# Designing an antibody Fv against a Sporosarcina DUF2653 protein

The target is a DUF2653 domain-containing protein from Sporosarcina, and the sequence used may be a single domain of it. The binder is an antibody Fv, with its heavy and light chains each numbered sequentially.

Target sequence: MEPLIISEQDIINSICLFMSHEKEIEPDEVEVELIYDDEAEMAFTAETCIQSETELIPTSKMIAALRLWIDLYTDLDGISAGIQLHFNENDGIYATVR

Starting design: VH: EVQLVQSGAEVKKPGASVKVSCKASGYTITSYPTYWVRQAPGQGLEWIGEINLLFNIINFNEKFKSRATLTVDTSTSTAYLELSSLRSEDTAVYYCARGFFMDYWGQGTLVTVSS VL: DIQMTQSPSSLSASVGDRVTITCKASQNVKNLLAWFQQKPGKAPKGLIRSASTLESGVPSRFSGSGSGTDFTLTISSLQPEDFATYYCQQAKGIVSTFGQGTKVEIK

The predicted pose of the binder on its target:
Amino acid sequence: MEPLIISEQDIINSICLFMSHEKEIEPDEVEVELIYDDEAEMAFTAETCIQSETELIPTSKMIAALRLWIDLYTDLDGISAGIQLHFNENDGIYATVR
Amino acid sequence: EVQLVQSGAEVKKPGASVKVSCKASGYTITSYPTYWVRQAPGQGLEWIGEINLLFNIINFNEKFKSRATLTVDTSTSTAYLELSSLRSEDTAVYYCARGFFMDYWGQGTLVTVSS
Amino acid sequence: DIQMTQSPSSLSASVGDRVTITCKASQNVKNLLAWFQQKPGKAPKGLIRSASTLESGVPSRFSGSGSGTDFTLTISSLQPEDFATYYCQQAKGIVSTFGQGTKVEIK
């Protein structure tokens, strides 16, 4: 079975959705920047900005946002899905779901 | 202020098509899903489908998938439902709604299908 | 598709009564469930999202509970403006479905 691909923009939008649920605000109130640093302890993180307050989003929370997206918009189960984050210079940060 | 304003009532013959519009104001239409729901006279709510440009997703109730088309014109901030091959049982009030858990609904559009 | 079954289909109650409406999903929908109120001739209005979160402007006498397959909407002290039809809706996956509705009538 071919894995489902989640693009960089879809990862960003999934984090917006997740944070809107968590903070009970509109998704368009959340600004997100994805961060890849292969020399860091966590290679994949994100930074959110909500009303000028920033928050660092660890890899585990990025994955949680993707699990919510999977539950809302696919017939897969977000908890049992195999999610992996990737980086390359052409596509940026993206995810695969198996 | 978030508003969804729908096109006016329609009367159609069986076999025709109808296109219902839903003009959004007070928010960016591409940032939220638009849901379509209908309600036949004296009946409950029936989900038709959604168009979600945030994720480039269009999903349908299987019952409508072969006859329904959902689109958005971003330049006019207007969502559209087109339903083809109309039957008398398609007589209903058709609603659009904005998703993402902060539901705003259009006023509804009565579509009457009669011979 | 996930079937949503509401109980009861209708009920009669007096102002001040506690009203409980249930909704059962044929499959696990986690907390991806919403409740709506509809008055005759009007569009539905969102009451509760994510099973238990009140929408903005909804009176605190409304509450939602449950997860998985069994959900409850409660009106703790029924008011005259609460006589309406109530619907649950599941949002798990590609296809969303509504319950059949529960009509709350004045006794």

The site has a helical face that includes target Asn13, Leu17 and His21, followed by a stretch bearing Glu26 and Pro27. A further helical segment presents Asp71, Leu72 and Tyr73 and runs into a loop containing Asp75 and Asp77. Hydrophobic surface thus lies among acidic side chains.

All structures and outcomes here are computed, and none is measured in an experiment. Each candidate is made from the current lead, initially the starting design, and compared with it.

## Light Gly93Tyr

With light Gly93Tyr, in CDR-L3, the candidate is far inferior by the score. The glycine forms backbone-to-backbone hydrogen bonds with target Asp71 and Leu72, whereas the tyrosine variant cannot be placed reliably on the target. Such a close approach of two backbones probably leaves no room for an aromatic ring.

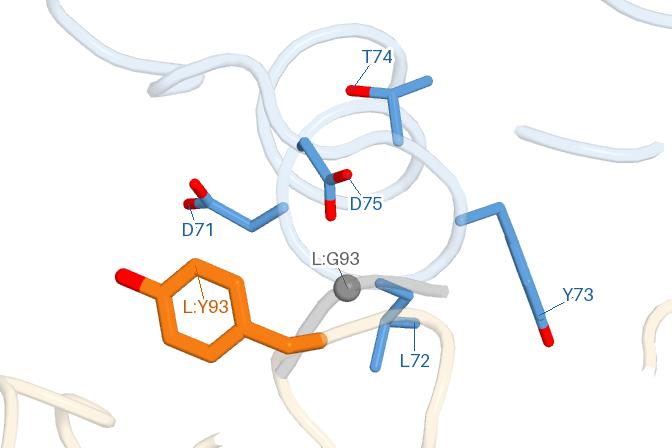
Light Gly93Tyr is laid onto the earlier pose near target Asp71 and Leu72, with the old side chain gray, the new one orange and target residues blue. Each close-up shows one of several predicted models, with close polar atoms joined by dashes; the text follows the consensus of the predictions, so the two can differ.

## Heavy Leu54Val and Phe55Trp

Combining heavy Leu54Val and Phe55Trp in CDR-H2 gives a much lower predicted affinity. In the lead, Leu54 lies against target Asn13 and hydrogen-bonds to it through the backbone, while Phe55 nestles among target Asp10, Asn13, Ser14, Trp69 and Tyr73. The variant has no dependable binding mode. Tryptophan may be too large for that niche, but its effect cannot be separated from the valine's.

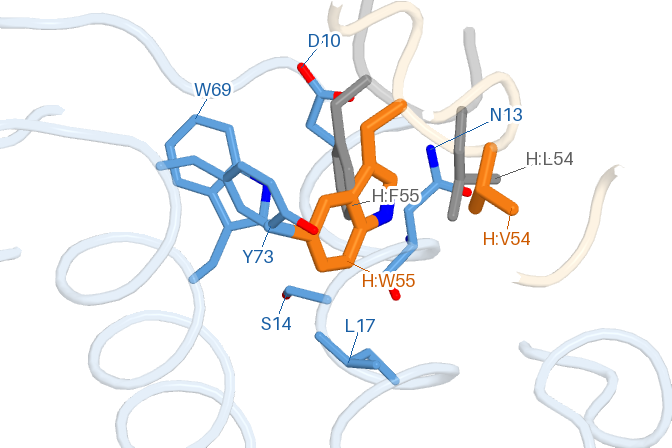
Heavy Leu54Val and Phe55Trp are shown with target Asp10, Asn13, Ser14, Leu17, Trp69 and Tyr73.

## Heavy Leu54Ser and light Ile94Met

Heavy Leu54Ser with light Ile94Met underperforms in silico. Serine keeps the backbone hydrogen bond to target Asn13 but gives up the packing against it, and heavy Phe55 loses contact with target Ser14. In CDR-L3, Ile94 rests on target Thr74 and Asp75, while methionine only grazes these and Tyr73. Both positions lose packing, so either could be responsible.

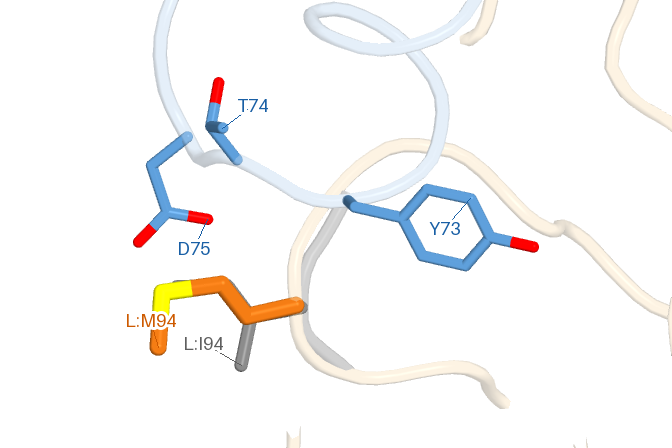
Light Ile94Met is shown beside target Tyr73, Thr74 and Asp75.

## Light Leu32Ile

Light Leu32Ile, in CDR-L1, leaves predicted affinity about the same. Both isomers sit against target Asp71 and Leu72, suggesting that this spot accepts either branching pattern in a hydrophobic side chain. The lead keeps its leucine.

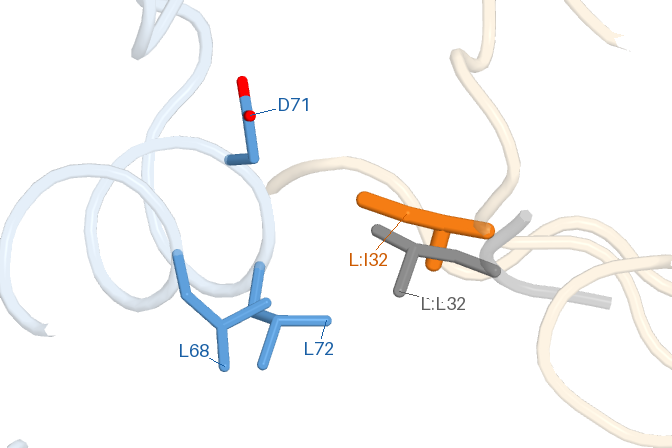
Light Leu32Ile is shown near target Leu68, Asp71 and Leu72.

## Light Lys30Arg

The candidate carrying light Lys30Arg is inferior by the score. This CDR-L1 lysine forms salt bridges with target Asp71 and Asp77. Arginine retains the Asp77 bridge and adds packing on target Ile79, but loses the bridge to Asp71. Positive charge alone appears insufficient, perhaps because lysine's compact amino group fits better between the aspartates.

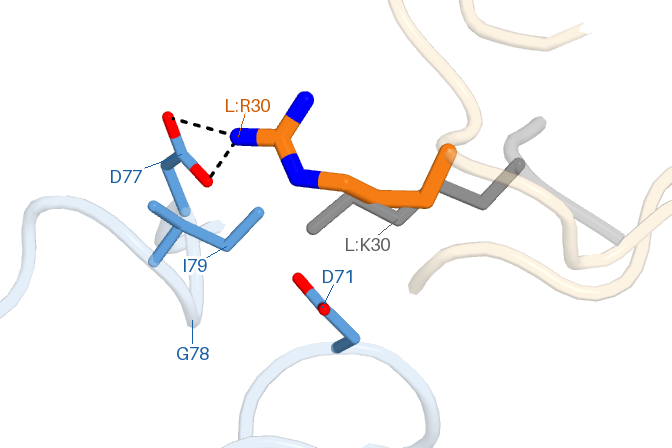
Light Lys30Arg is shown with target Asp71, Asp77 and Ile79.

## Light Ala91Trp

Predicted affinity is lower with light Ala91Trp in CDR-L3. Alanine just brushes target Leu72, and the much larger tryptophan makes only faint contact with Asp71 and Leu72. Meanwhile, heavy Phe55 loses its packing on target Ser14, and heavy Phe101 on target His21. The added bulk may disturb how the paired chains sit on the target.

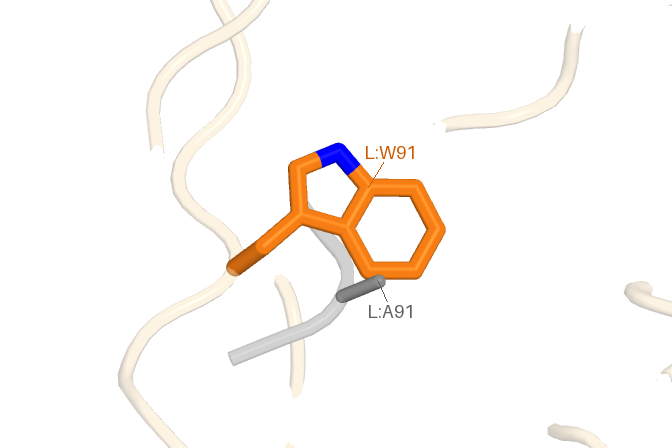
Light Ala91Trp is shown with no target residue near enough to draw.

## Light Lys30Ser

Light Lys30Ser underperforms the current lead in silico. Short, neutral serine hardly reaches target Asp71, and the salt bridges to Asp71 and Asp77 disappear. Together with the arginine result, this suggests that the position is most useful when it engages both aspartates.

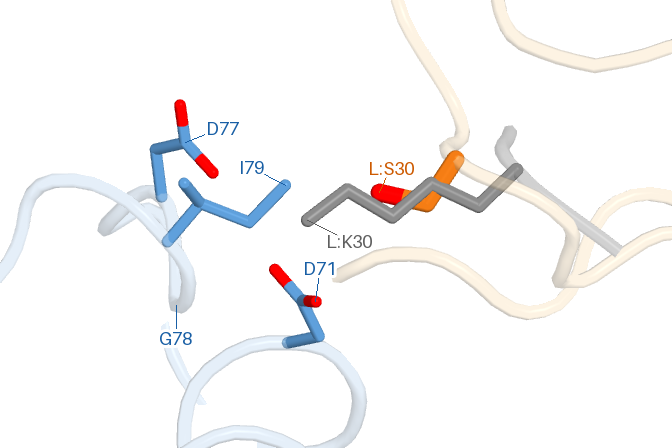
Light Lys30Ser is shown near target Asp71 and Asp77.

## Heavy Pro33Gly

By the score, heavy Pro33Gly in CDR-H1 is far superior, and this candidate becomes the current lead. Neither proline nor glycine makes steady contact with the target, but nearby heavy Ser31 now packs against target Pro27. The benefit is probably indirect: removing proline's ring frees the backbone and may let the loop settle more closely onto the site.

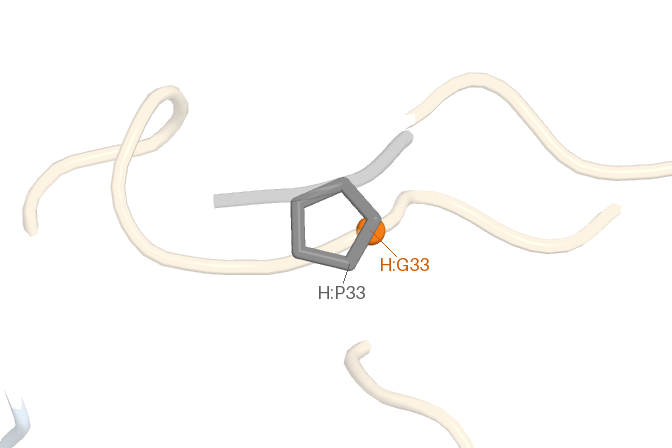
Heavy Pro33Gly is shown with no target residue within drawing range.

## Heavy Phe100Leu

Heavy Phe100Leu, in CDR-H3, makes predicted affinity much lower. In the new lead, the phenylalanine spans target Leu17, His21 and Leu72, while leucine reaches only Leu72. CDR-H1 also loosens: heavy Thr28 loses a hydrogen bond to target Asp28, and heavy Ser31 and Tyr32 lose their packing on target Pro27 and Glu26, respectively. The broad ring seems to join the helical surfaces and steady the neighbouring loop in a way that leucine cannot.

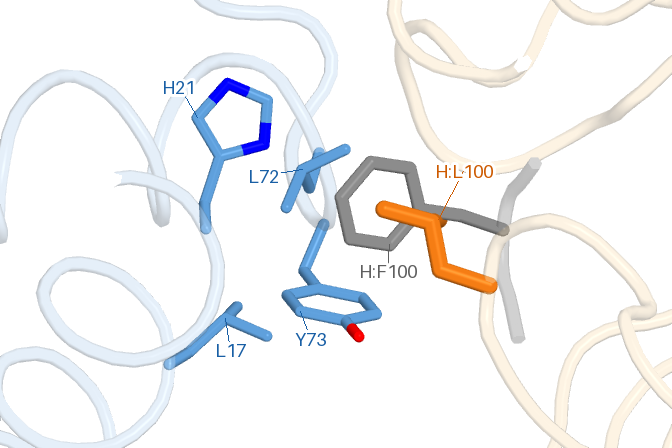
Heavy Phe100Leu is shown among target Leu17, His21, Leu72 and Tyr73.

## Light Leu32Glu

The light Leu32Glu candidate underperforms by a wide margin in silico. Leucine's packing on target Asp71 and Leu72 gives way to a complex whose arrangement is uncertain. Unlike isoleucine, glutamate would put negative charge beside an aspartate and against a hydrophobic side chain, a likely mismatch with both.

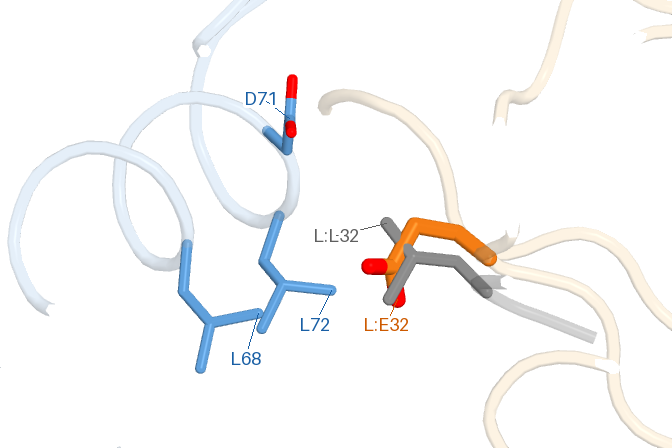
Light Leu32Glu is shown with target Leu68, Asp71 and Leu72.

## Light Ala91Val

Light Ala91Val is inferior by the score. Alanine and valine both make only marginal contact with target Asp71 and Leu72, so the contacts do not explain the drop. Since tryptophan also fares worse here, space within the antibody may be limited.

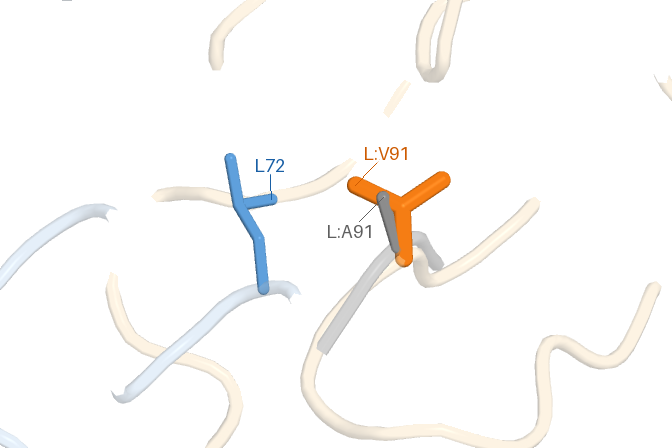
Light Ala91Val is shown beside target Leu72.

## Light Ile94Pro

In silico, light Ile94Pro performs on a par with the current lead. Proline preserves isoleucine's packing on target Thr74 and Asp75 and extends it to Tyr73, while heavy Phe55 picks up target Leu17. These added contacts bring no clear gain, and the replacement is not carried forward.

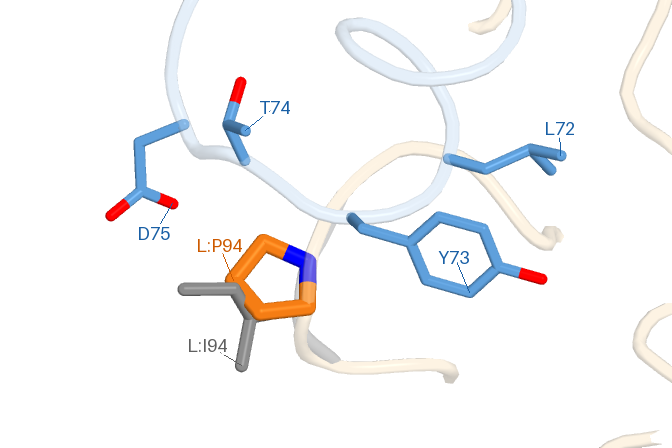
Light Ile94Pro is shown against target Tyr73, Thr74 and Asp75.

## Heavy Ser31Thr and light Ser96Thr

Together, heavy Ser31Thr and light Ser96Thr give a higher predicted affinity, and both enter the current lead. Heavy residue 31 lies on target Pro27 before and after, while light residue 96, in CDR-L3, has no steady target contact in either form. Heavy Phe55 gains packing on target Leu17, although that also occurs with light Ile94Pro without clear benefit. Threonine's extra methyl could improve the fit to Pro27 or firm up CDR-L3, but neither replacement is tested alone.

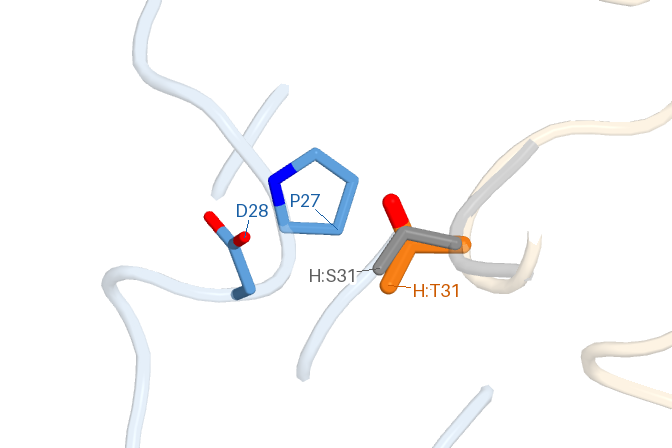
Heavy Ser31Thr is shown next to target Pro27 and Asp28.

## Light Ile94Pro on the updated lead

Applied to this lead, light Ile94Pro is level by the score. Both residues rest on target Thr74 and Asp75. Light Lys30 gains packing on target Ile79 and light Lys92 on target Asp71, with no net advantage. Proline appears to cover this loop about as well as isoleucine, which stays in the lead.

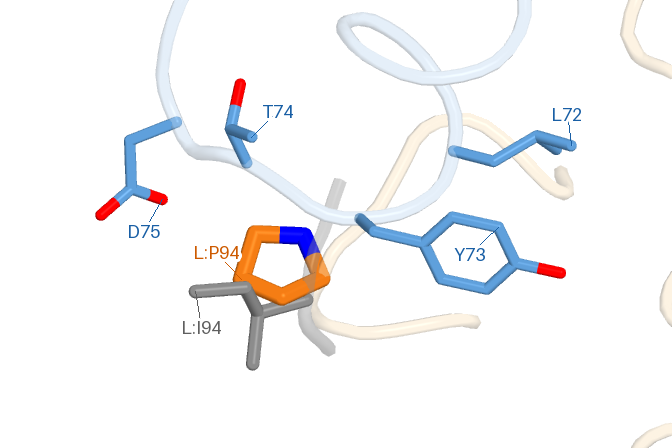
Light Ile94Pro is shown near target Leu72, Tyr73, Thr74 and Asp75.

## Light Lys30Phe and Ile94Val

Predicted affinity is far lower when light Lys30Phe is paired with light Ile94Val. In the lead, Lys30 packs on target Asp71 and forms salt bridges to it and Asp77, while Ile94 covers target Thr74 and Asp75. The variant yields no trustworthy pose. Losing the lysine's charge is a plausible cause, given the serine result, but valine may contribute too.

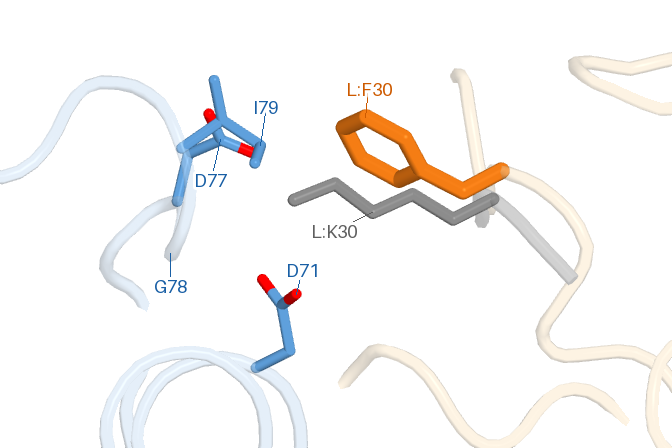
Light Lys30Phe is laid onto the earlier pose near target Asp71, Asp77 and Ile79.

## Heavy Tyr35Val

Heavy Tyr35Val, in CDR-H1, is markedly inferior by the score. Tyrosine only skims target Tyr73, and valine has no steady target contact. So small a change in contact hardly explains the result. The ring may instead support the surrounding binding loops from beneath.

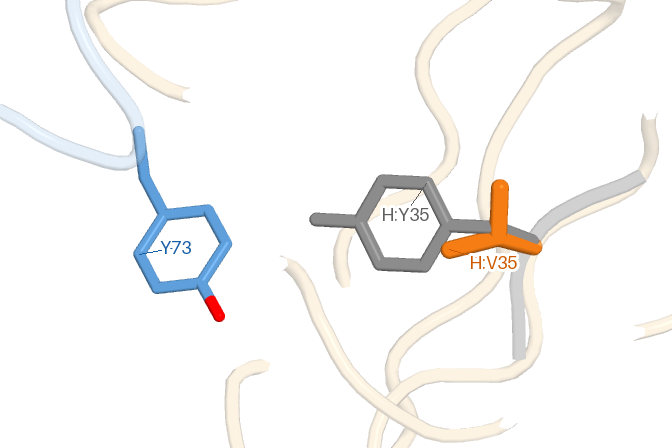
Heavy Tyr35Val is shown with target Tyr73.

## Heavy Leu54Phe

Heavy Leu54Phe outperforms the current lead in silico and takes its place. Phenylalanine keeps leucine's backbone hydrogen bond and packing at target Asn13, and also reaches target Cys16 and Pro27. The larger ring probably covers nonpolar surface that leucine leaves open. This fits the poorer results with valine and serine, though each of those comes with another replacement.

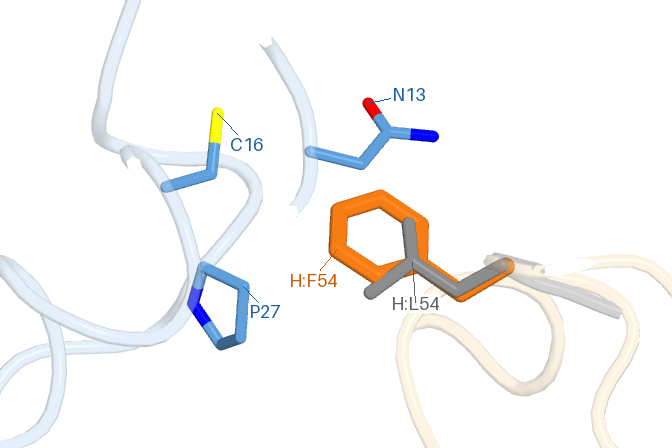
Heavy Leu54Phe is shown against target Asn13, Cys16 and Pro27.

## The resulting design

The best design overall carries heavy Ser31Thr, Pro33Gly and Leu54Phe, along with light Ser96Thr. It is far superior to the start by the score, and its interface is predicted with confidence.

Final design: VH: EVQLVQSGAEVKKPGASVKVSCKASGYTITTYGTYWVRQAPGQGLEWIGEINLFFNIINFNEKFKSRATLTVDTSTSTAYLELSSLRSEDTAVYYCARGFFMDYWGQGTLVTVSS VL: DIQMTQSPSSLSASVGDRVTITCKASQNVKNLLAWFQQKPGKAPKGLIRSASTLESGVPSRFSGSGSGTDFTLTISSLQPEDFATYYCQQAKGIVTTFGQGTKVEIK

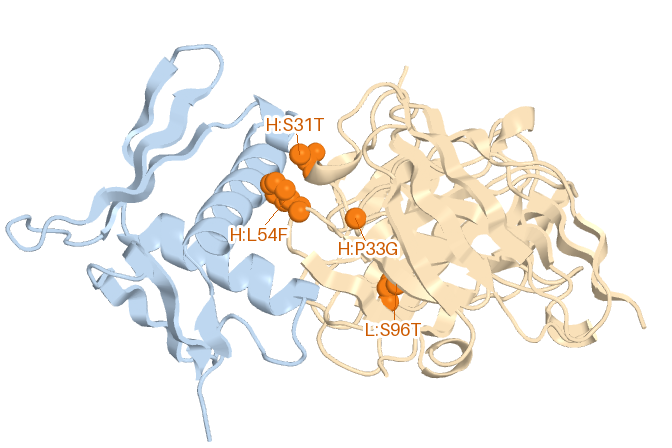
The final complex is shown with the target pale blue, the binder pale orange and the side chains that differ from the start as orange spheres.

## What this target wants from a binder

The predictions favor aromatic heavy-chain residues on the helical surfaces: Phe54 over target Asn13, Cys16 and Pro27, and Phe100 across target Leu17, His21 and Leu72. Heavy Phe55 packs broadly between them and target Trp69 and Tyr73, though it is never varied alone. Glycine is favored over proline at heavy 33, and tyrosine over valine at heavy 35, despite little direct contact. The threonines at heavy 31 and light 96 are supported only as a pair.

At the acidic edges, the predictions favor lysine at light 30, engaging target Asp71 and Asp77. Light Lys92 meets the same aspartates, heavy Arg98 pairs with target Glu26, and light framework Arg49 with target Glu24, although these three are untested. Light 32 suits leucine or isoleucine against target Leu72, and light 94 suits isoleucine or proline against target Thr74 and Asp75. Small residues are favored at light Ala91 and at light Gly93, whose backbone bonds to that of target Asp71.

The computed results argue against added bulk at light 91 or 93, negative charge at light 32, replacing light Lys30 even with arginine, and trading the rings at heavy 35 or 100 for smaller aliphatic side chains.